# Designing a nanobody against an ARAP2 PH domain

The target was a PH domain of human Arf-GAP with Rho-GAP domain, ANK repeat and PH domain-containing protein 2 (ARAP2): KKVKSGWLDKLSPQGKRMFQKRWVKFDGLSISYYNNEKEMYSKGIIPLSAISTVRVQGDNKFEVVTTQRTFVFRVEKEEERNDWISILLNALK

The starting binder was a 115-residue nanobody: QLQLVESGGGLVQAGGSMRLSCAASRNIDNYVMGWHRQAPGKQRELVAKILGDRASYADSVKGRFTISRDNTKNTVYLQMNSLKVEDTAVYYCAALEALQEERYWGQGTQVTVSS

In silico complex, binder last:
């Protein structure tokens, strides 16, 4: 079972679509994102059960497609983007 | 709007047990439900949370507190055993809507643990 955490840019949900830095944790069952590594309260959560698929996107981005919205994340390196995708797709099996 | 109403608080002796209830105004399937507490002079802290059948706990309460949910009653419980004076606080029910960034709070219920 794989877990992963790290700093990602996350596209804001509405208005001017801007990337915002988030501490992101995947615990095998959900993706939680926080304003920083030490926050006790997640800003949001994406349950694995709500995820339809994960898609690669250019510029080191990936999409997490859910029942209600698509989340867009960006990392600094293509390798890291691919690792996130691999972990998430493997969990969706 | 999701409304949360806590009940079950009160006075209890150290070493005792108490169960808190949180009734939600509608279905809670898509929410991370949780219990938080705020002791006098301290910041509010997460005690326990539950999403589906998965629960997690603050280190200070592991082994003593159990969070559970009954989706047919839209209710979340916090079973508190082996209570300590340090557990004295106002306990708040909270809900974080999955896929959204909206968090809802109850008004709180006082738990007082006497030595």
């Amino acid at each position: 079972k794989k877990v992963k955490s790290g700093w990602l840019d996350k596209l804001s949900p509405q208005g001017k679509r801007m990337f915002q830095k988030r501490w992101v944790k995947f615990d095998g069952l959900s993706i939680s994102y926080y304003n920083n590594e030490k926050e006790m309260y997640s800003k949001g959560i994406i349950p694995l059960s709500a995820i339809s698929t994960v898609r690669v996107q250019g510029d080191n981005k990936f999409e997490v497609v859910t029942t209600q919205r698509t989340f867009v994340f960006r990392v600094e390196k293509e390798e890291e983007r691919n690792d996130w995708i691999s972990i998430l797709l493997n969990a969706l099996k | 709007q999701l409304q949360l109403v806590e009940s079950g608080g009160g006075l209890v002796q150290a070493g005792g047990s108490m169960r808190l209830s949180c009734a939600a105004s509608r279905n809670i399937d898509n929410y991370v439900m949780g219990w938080h507490r705020q002791a006098p002079g301290k910041q509010r802290e997460l005690v326990a949370k539950i999403l589906g059948d998965r629960a997690s706990y603050a280190d200070s309460v592991k082994g003593r507190f159990t969070i559970s949910r009954d989706n047919t009653k839209n209710t979340v419980y916090l079973q508190m055993n082996s209570l300590k004076v340090e557990d004295t606080a106002v306990y708040y029910c909270a809900a974080l809507e999955a896929l959204q960034e909206e968090r809802y709070w109850g008004q709180g219920t006082q738990v007082t643990v006497s030595s």

The site centred on the target strand running from Lys43 to Pro47. Binder Leu99, in CDR3, made a backbone-to-backbone hydrogen bond with target Ile45 and nestled among target Ile46, Pro47, Ala50, Thr66, Gln68 and Phe71. Binder Glu101 formed salt bridges with target Lys10 and Lys43. On the flanks, CDR2 reached target Leu29, while binder His36 and Arg103 met target Tyr41.

All structures and outcomes here were computed rather than measured, and real binding may differ. Numbering is sequential along each chain and follows no antibody scheme. Each candidate was built on, and compared with, the best so far, called the working design.

## CDR3 and CDR1 along the central strand

The first candidate, Q100T, shortened a CDR3 glutamine that hydrogen-bonded to target Gln68. The result was parity in predicted affinity, and the starting design stayed. Thr100 only grazed target Gln68. CDR2 contacts were lost while framework contacts formed with target Tyr34, Met40 and Tyr41, so the changes may have cancelled out.

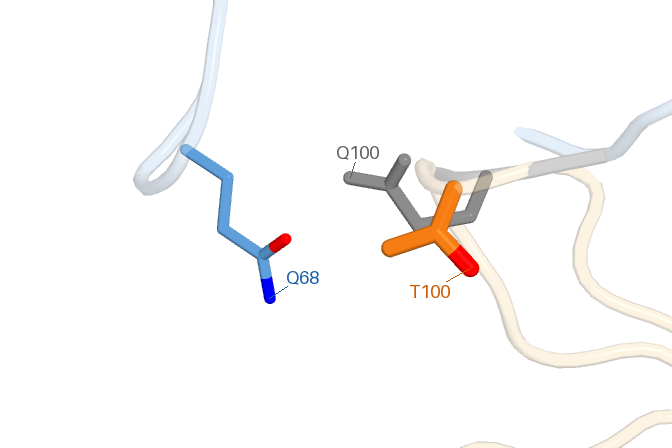
Q100T beside target Gln68, with the old side chain in gray, the new one in orange and target residues in blue. In every panel, a dashed line is a polar contact in that particular model; the text goes by what most predictions agree on, which may be fewer bonds.

V32A trimmed a CDR1 valine that rested on target Ile45. With this mutation, affinity was predicted to stay put, and it was not kept. Ala32 only brushed target Tyr41, and the nanobody shifted. New packing of binder Leu46 against target Met40 and Tyr41 perhaps offset the contacts lost at target Leu29, Gly44 and Pro47.

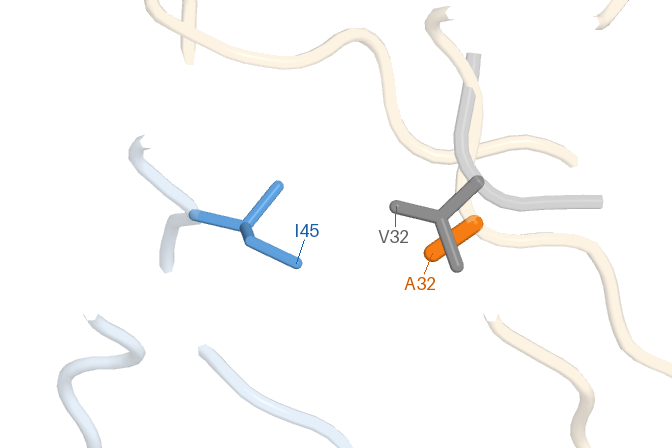
V32A beside target Ile45.

V32L/A98Y enlarged both that valine and the CDR3 alanine lying against target Pro47. Modelling suggested better binding, and this became the working design. Tyr98 covered target Ile45 and Pro47, and binder Leu51 also reached Ile45, while Leu32 only skimmed target Ser42 and Ile45. Fuller burial of this hydrophobic patch was a plausible reason, though neither mutation was tested alone.

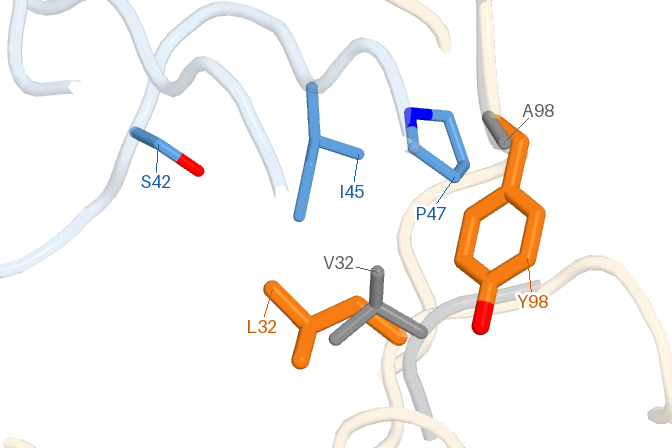
V32L/A98Y with target Ser42, Ile45 and Pro47.

## The Leu29, Ile45 and Pro47 surface

R54Y replaced a CDR2 arginine that formed a salt bridge with target Asp27 and leaned on target Leu29. The candidate was predicted to be a far looser binder than the working design and was dropped. No reliable binding arrangement emerged, so this version of the nanobody may have depended on the arginine to position CDR2.

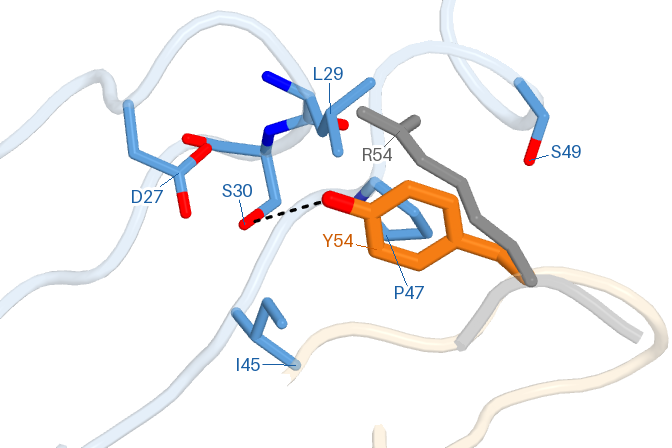
R54Y, with the old binder laid onto the new pose, near target Asp27, Leu29, Ile45 and Pro47.

L32W put tryptophan in place of the CDR1 leucine that lightly touched target Ser42 and Ile45. The variant showed a large loss of predicted affinity and was discarded. It could not be placed on the target with confidence. A position that had accommodated alanine, valine and leucine probably lacked room for an indole ring.

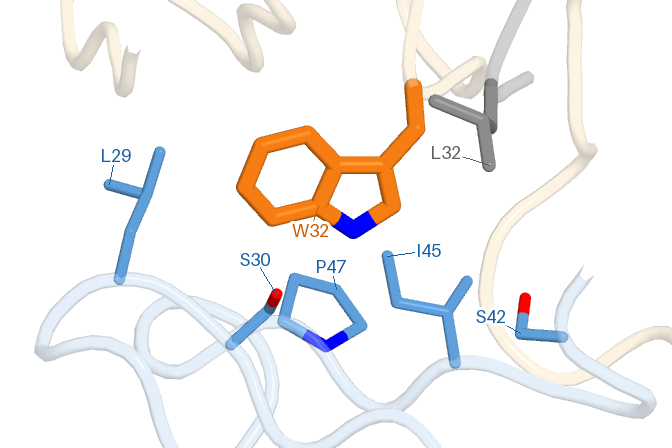
L32W with target Leu29, Ser30, Ser42, Ile45 and Pro47.

Y98D exchanged the CDR3 tyrosine covering target Ile45 and Pro47 for aspartate. Affinity was expected to fall sharply, so tyrosine stayed. The modelled complex was too uncertain to yield contacts. Burying a carboxylate strips away its water, and these nonpolar target residues probably offered nothing in return.

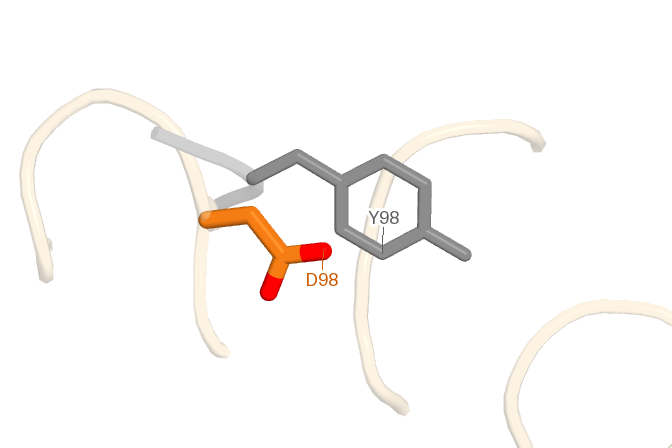
Y98D, with the old binder laid onto the new pose and no target residue close enough to draw.

## The Leu99 pocket and its surroundings

D29R/Y98V/L99F/Q100S changed CDR1 Asp29, which had no stable partner, and three CDR3 residues: Tyr98 on target Ile45 and Pro47, Leu99 in its pocket, and Gln100 bonded to target Gln68. The prediction pointed to poorer binding, and the candidate was set aside.

Phe99 still met much of the pocket but lacked the backbone bond to target Ile45 and the packing against Ile46. Val98 touched target Pro47, Arg29 and Ser100 held nothing steadily, and binder Glu101 lost its salt bridge to target Lys43. Despite new contacts at target Tyr34, Met40 and Tyr41, the bulkier phenylalanine may have lifted CDR3 off the strand, although its effect was not isolated.

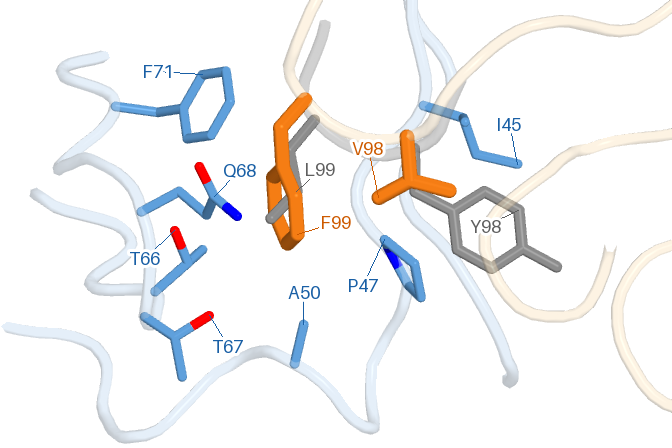
Y98V/L99F with target Ile45, Pro47, Ala50, Thr66, Gln68 and Phe71.

L32V/L51I/Y98A/R103K restored the starting residues at binder positions 32 and 98, both beside target Ile45. It also altered Leu51, which lay on that same isoleucine, and Arg103, which held target Tyr41 and the Ser42 backbone. The resulting nanobody was computed to bind far more loosely than the working design and was rejected. No dependable pose was found. The reversions probably gave up the earlier gain, and the changed branching at 51 or shorter reach at 103 may have added to the cost.

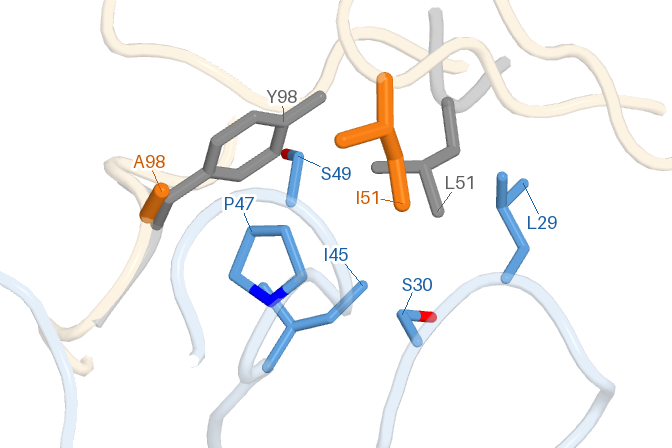
L51I/Y98A with target Leu29, Ser30, Ile45, Pro47 and Ser49.

## The rim of the interface

G52E added a side chain at a CDR2 position with no lasting target contact. The variant brought a gain in predicted affinity and became the working design. Glu52 just reached target Ser49. A carboxylate can accept a hydrogen bond from serine, and replacing glycine can stiffen a loop, so either effect might have helped.

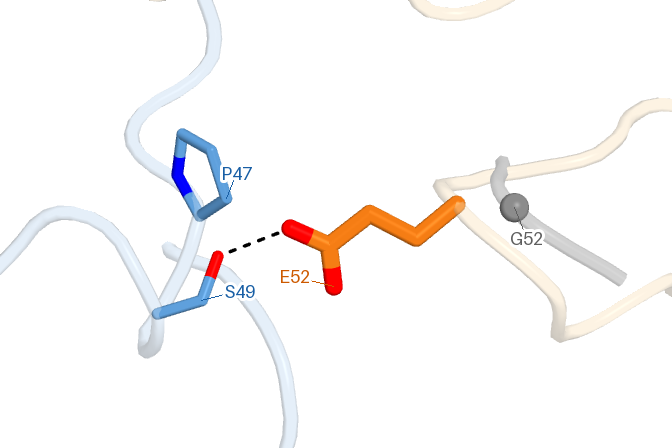
G52E near target Pro47 and Ser49.

Q100T was then tried in this background, where Gln100 only brushed target Lys43, Gly44 and Gln68. Affinity was expected to hold steady, and glutamine remained. Thr100 grazed target Gln68, while binder Leu51 picked up target Leu29 and Pro47. The glutamine side chain appeared to contribute little.

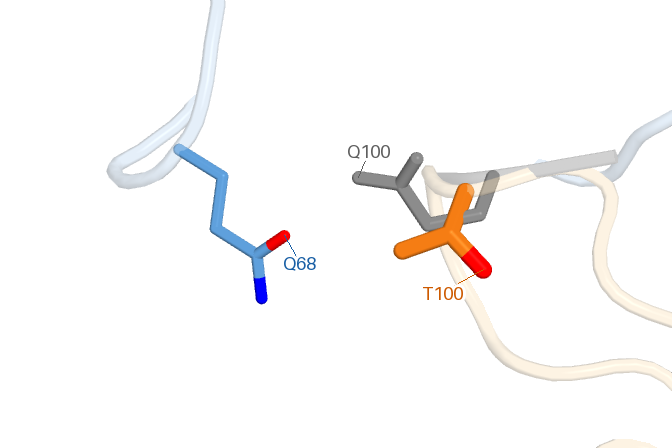
Q100T next to target Gln68.

D29R, now alone, reversed the charge of a CDR1 residue with no stable target partner. The calculation suggested better binding, and the mutation was carried forward. Arg29 found no steady partner either, so contacts did not explain the gain. The result did suggest that D29R had not caused the earlier loss with Y98V/L99F/Q100S.

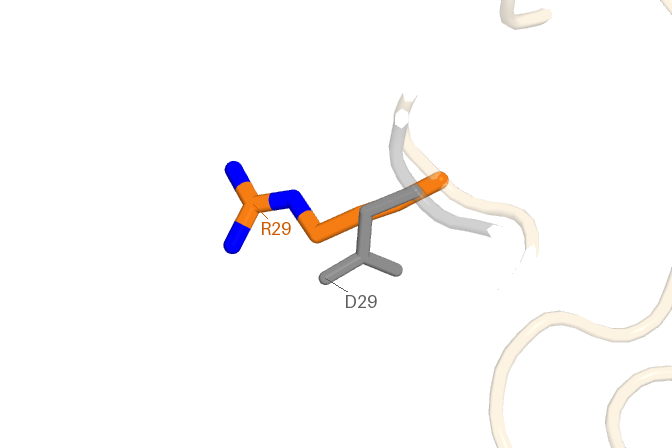
D29R, with no target residue close enough to draw.

R54Y again replaced the arginine touching target Asp27 and Leu29, this time in a binder carrying Glu52 and Arg29. The candidate was predicted to be a slightly tighter binder than the working design and took its place. Tyr54 gave up the salt bridge but lay against target Leu29, joined by binder Leu51. The intervening mutations may have steadied the binder enough for hydrophobic packing to replace the charge pair, in contrast to the large predicted loss earlier.

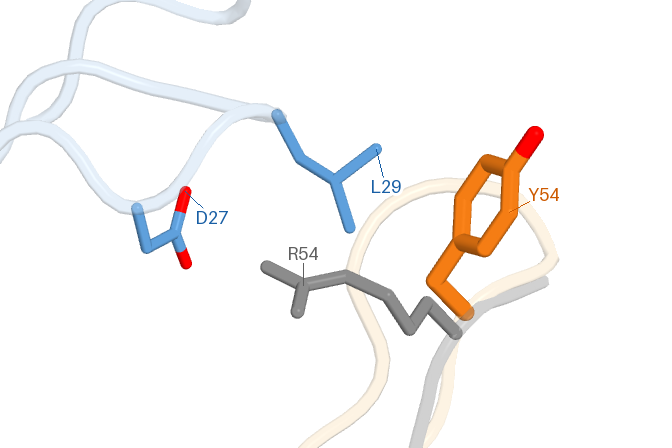
R54Y with target Asp27 and Leu29.

## CDR3 between Tyr41 and Pro47

D53T/E97R/Q100T/E102D changed one CDR2 residue and three in CDR3. Asp53 and Glu102 had no persistent contacts, Glu97 grazed target Ile45, and Gln100 hydrogen-bonded to target Gln68. The variant gave a gain in predicted affinity, and all four mutations were kept.

Of the new residues, only Thr100 touched the target, lightly, at Tyr33 and from Lys43 to Ile45. Binder Arg103 gained packing against target Tyr41, while binder Arg44 lost a backbone hydrogen bond to it. Altered loop shape or charge might have mattered, but no single mutation could be credited.

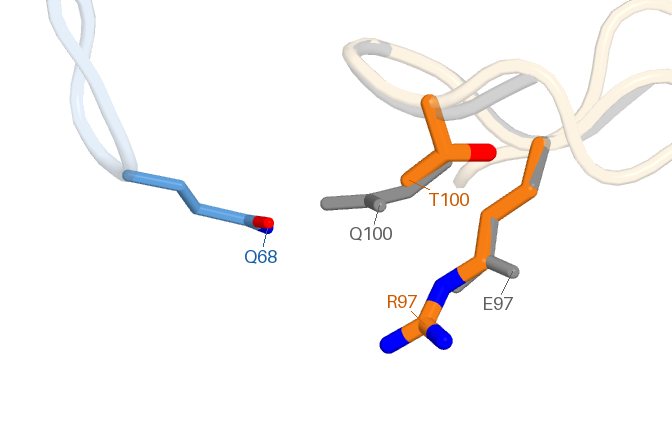
E97R/Q100T with target Gln68.

R103N shortened the CDR3 arginine that lay against target Tyr41 and hydrogen-bonded to the Ser42 backbone. With asparagine there, affinity was predicted to decrease, so arginine stayed. Asn103 still packed against target Tyr41 and hydrogen-bonded to it, but the Ser42 bond disappeared, as did the contact between binder Leu51 and target Ile45. Asparagine was probably too short to span both of arginine's partners.

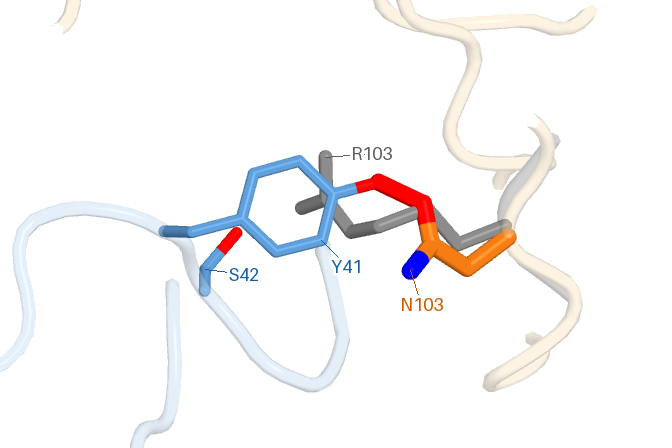
R103N with target Tyr41 and Ser42.

Y98V put valine in place of the CDR3 tyrosine resting on target Pro47. Modelling indicated essentially unchanged binding, and tyrosine was retained. Val98 touched target Ile45 and Pro47, and binder Leu99 also reached Pro47, while binder Leu51 left target Leu29. Taken with the aspartate result, this suggested that position 98 needed nonpolar surface more than an aromatic ring.

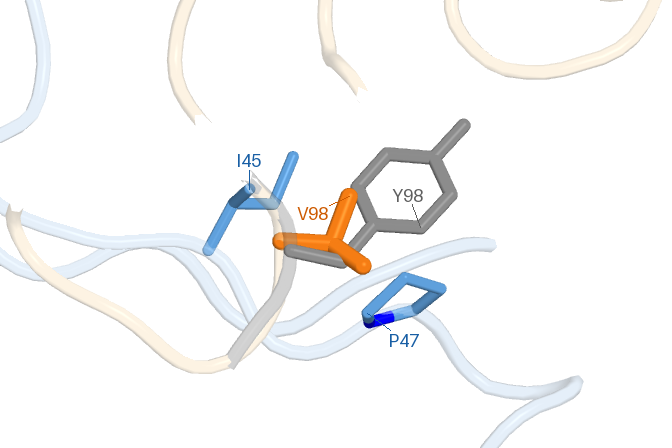
Y98V with target Ile45 and Pro47.

## The whole interface

The best design carried D29R/V32L/G52E/D53T/R54Y/E97R/A98Y/Q100T/E102D. Its interface was modelled with confidence, and it was predicted to bind far better than the starting nanobody.

Its sequence was: QLQLVESGGGLVQAGGSMRLSCAASRNIRNYLMGWHRQAPGKQRELVAKILETYASYADSVKGRFTISRDNTKNTVYLQMNSLKVEDTAVYYCAALRYLTEDRYWGQGTQVTVSS

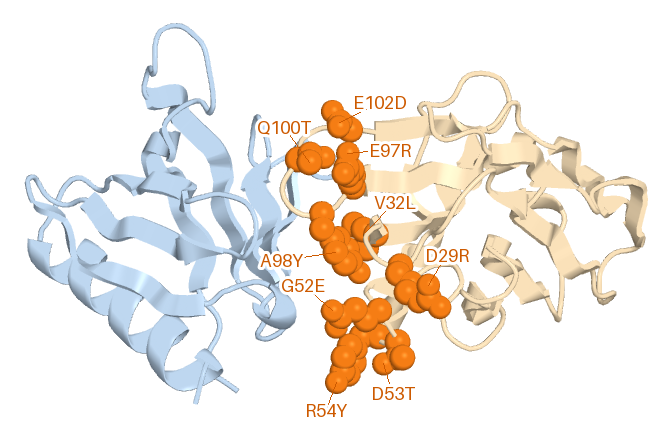
The final complex, with the target in pale blue, the binder in pale orange and side chains that differ from the start as orange spheres.

The predictions favored a CDR3 anchored on the target's central strand. Binder Leu99 supplied the backbone bond to target Ile45 and filled the adjacent pocket, while Leu96 lay along the strand and Glu101 engaged target Lys10, Tyr33 and Lys43, though those two were never varied. Binder Arg103 had the reach to hold both target Tyr41 and the Ser42 backbone, with framework His36 and Trp105 also against Tyr41.

Around that anchor, they favored hydrophobic cover for target Leu29, Ile45 and Pro47: tyrosine or valine at binder position 98, leucine at 51 and a modest aliphatic residue at 32. They also favored binder Glu52, which ended up hydrogen-bonded to target Ser49, and Arg29, for no evident structural reason. Tyr54 offered a slight advantage only once those two were present.

The predictions argued against tryptophan at binder position 32, aspartate at 98 and asparagine at 103. L99F, Q100S, L51I and R103K remained suspect, each having appeared only within a combination predicted to bind worse.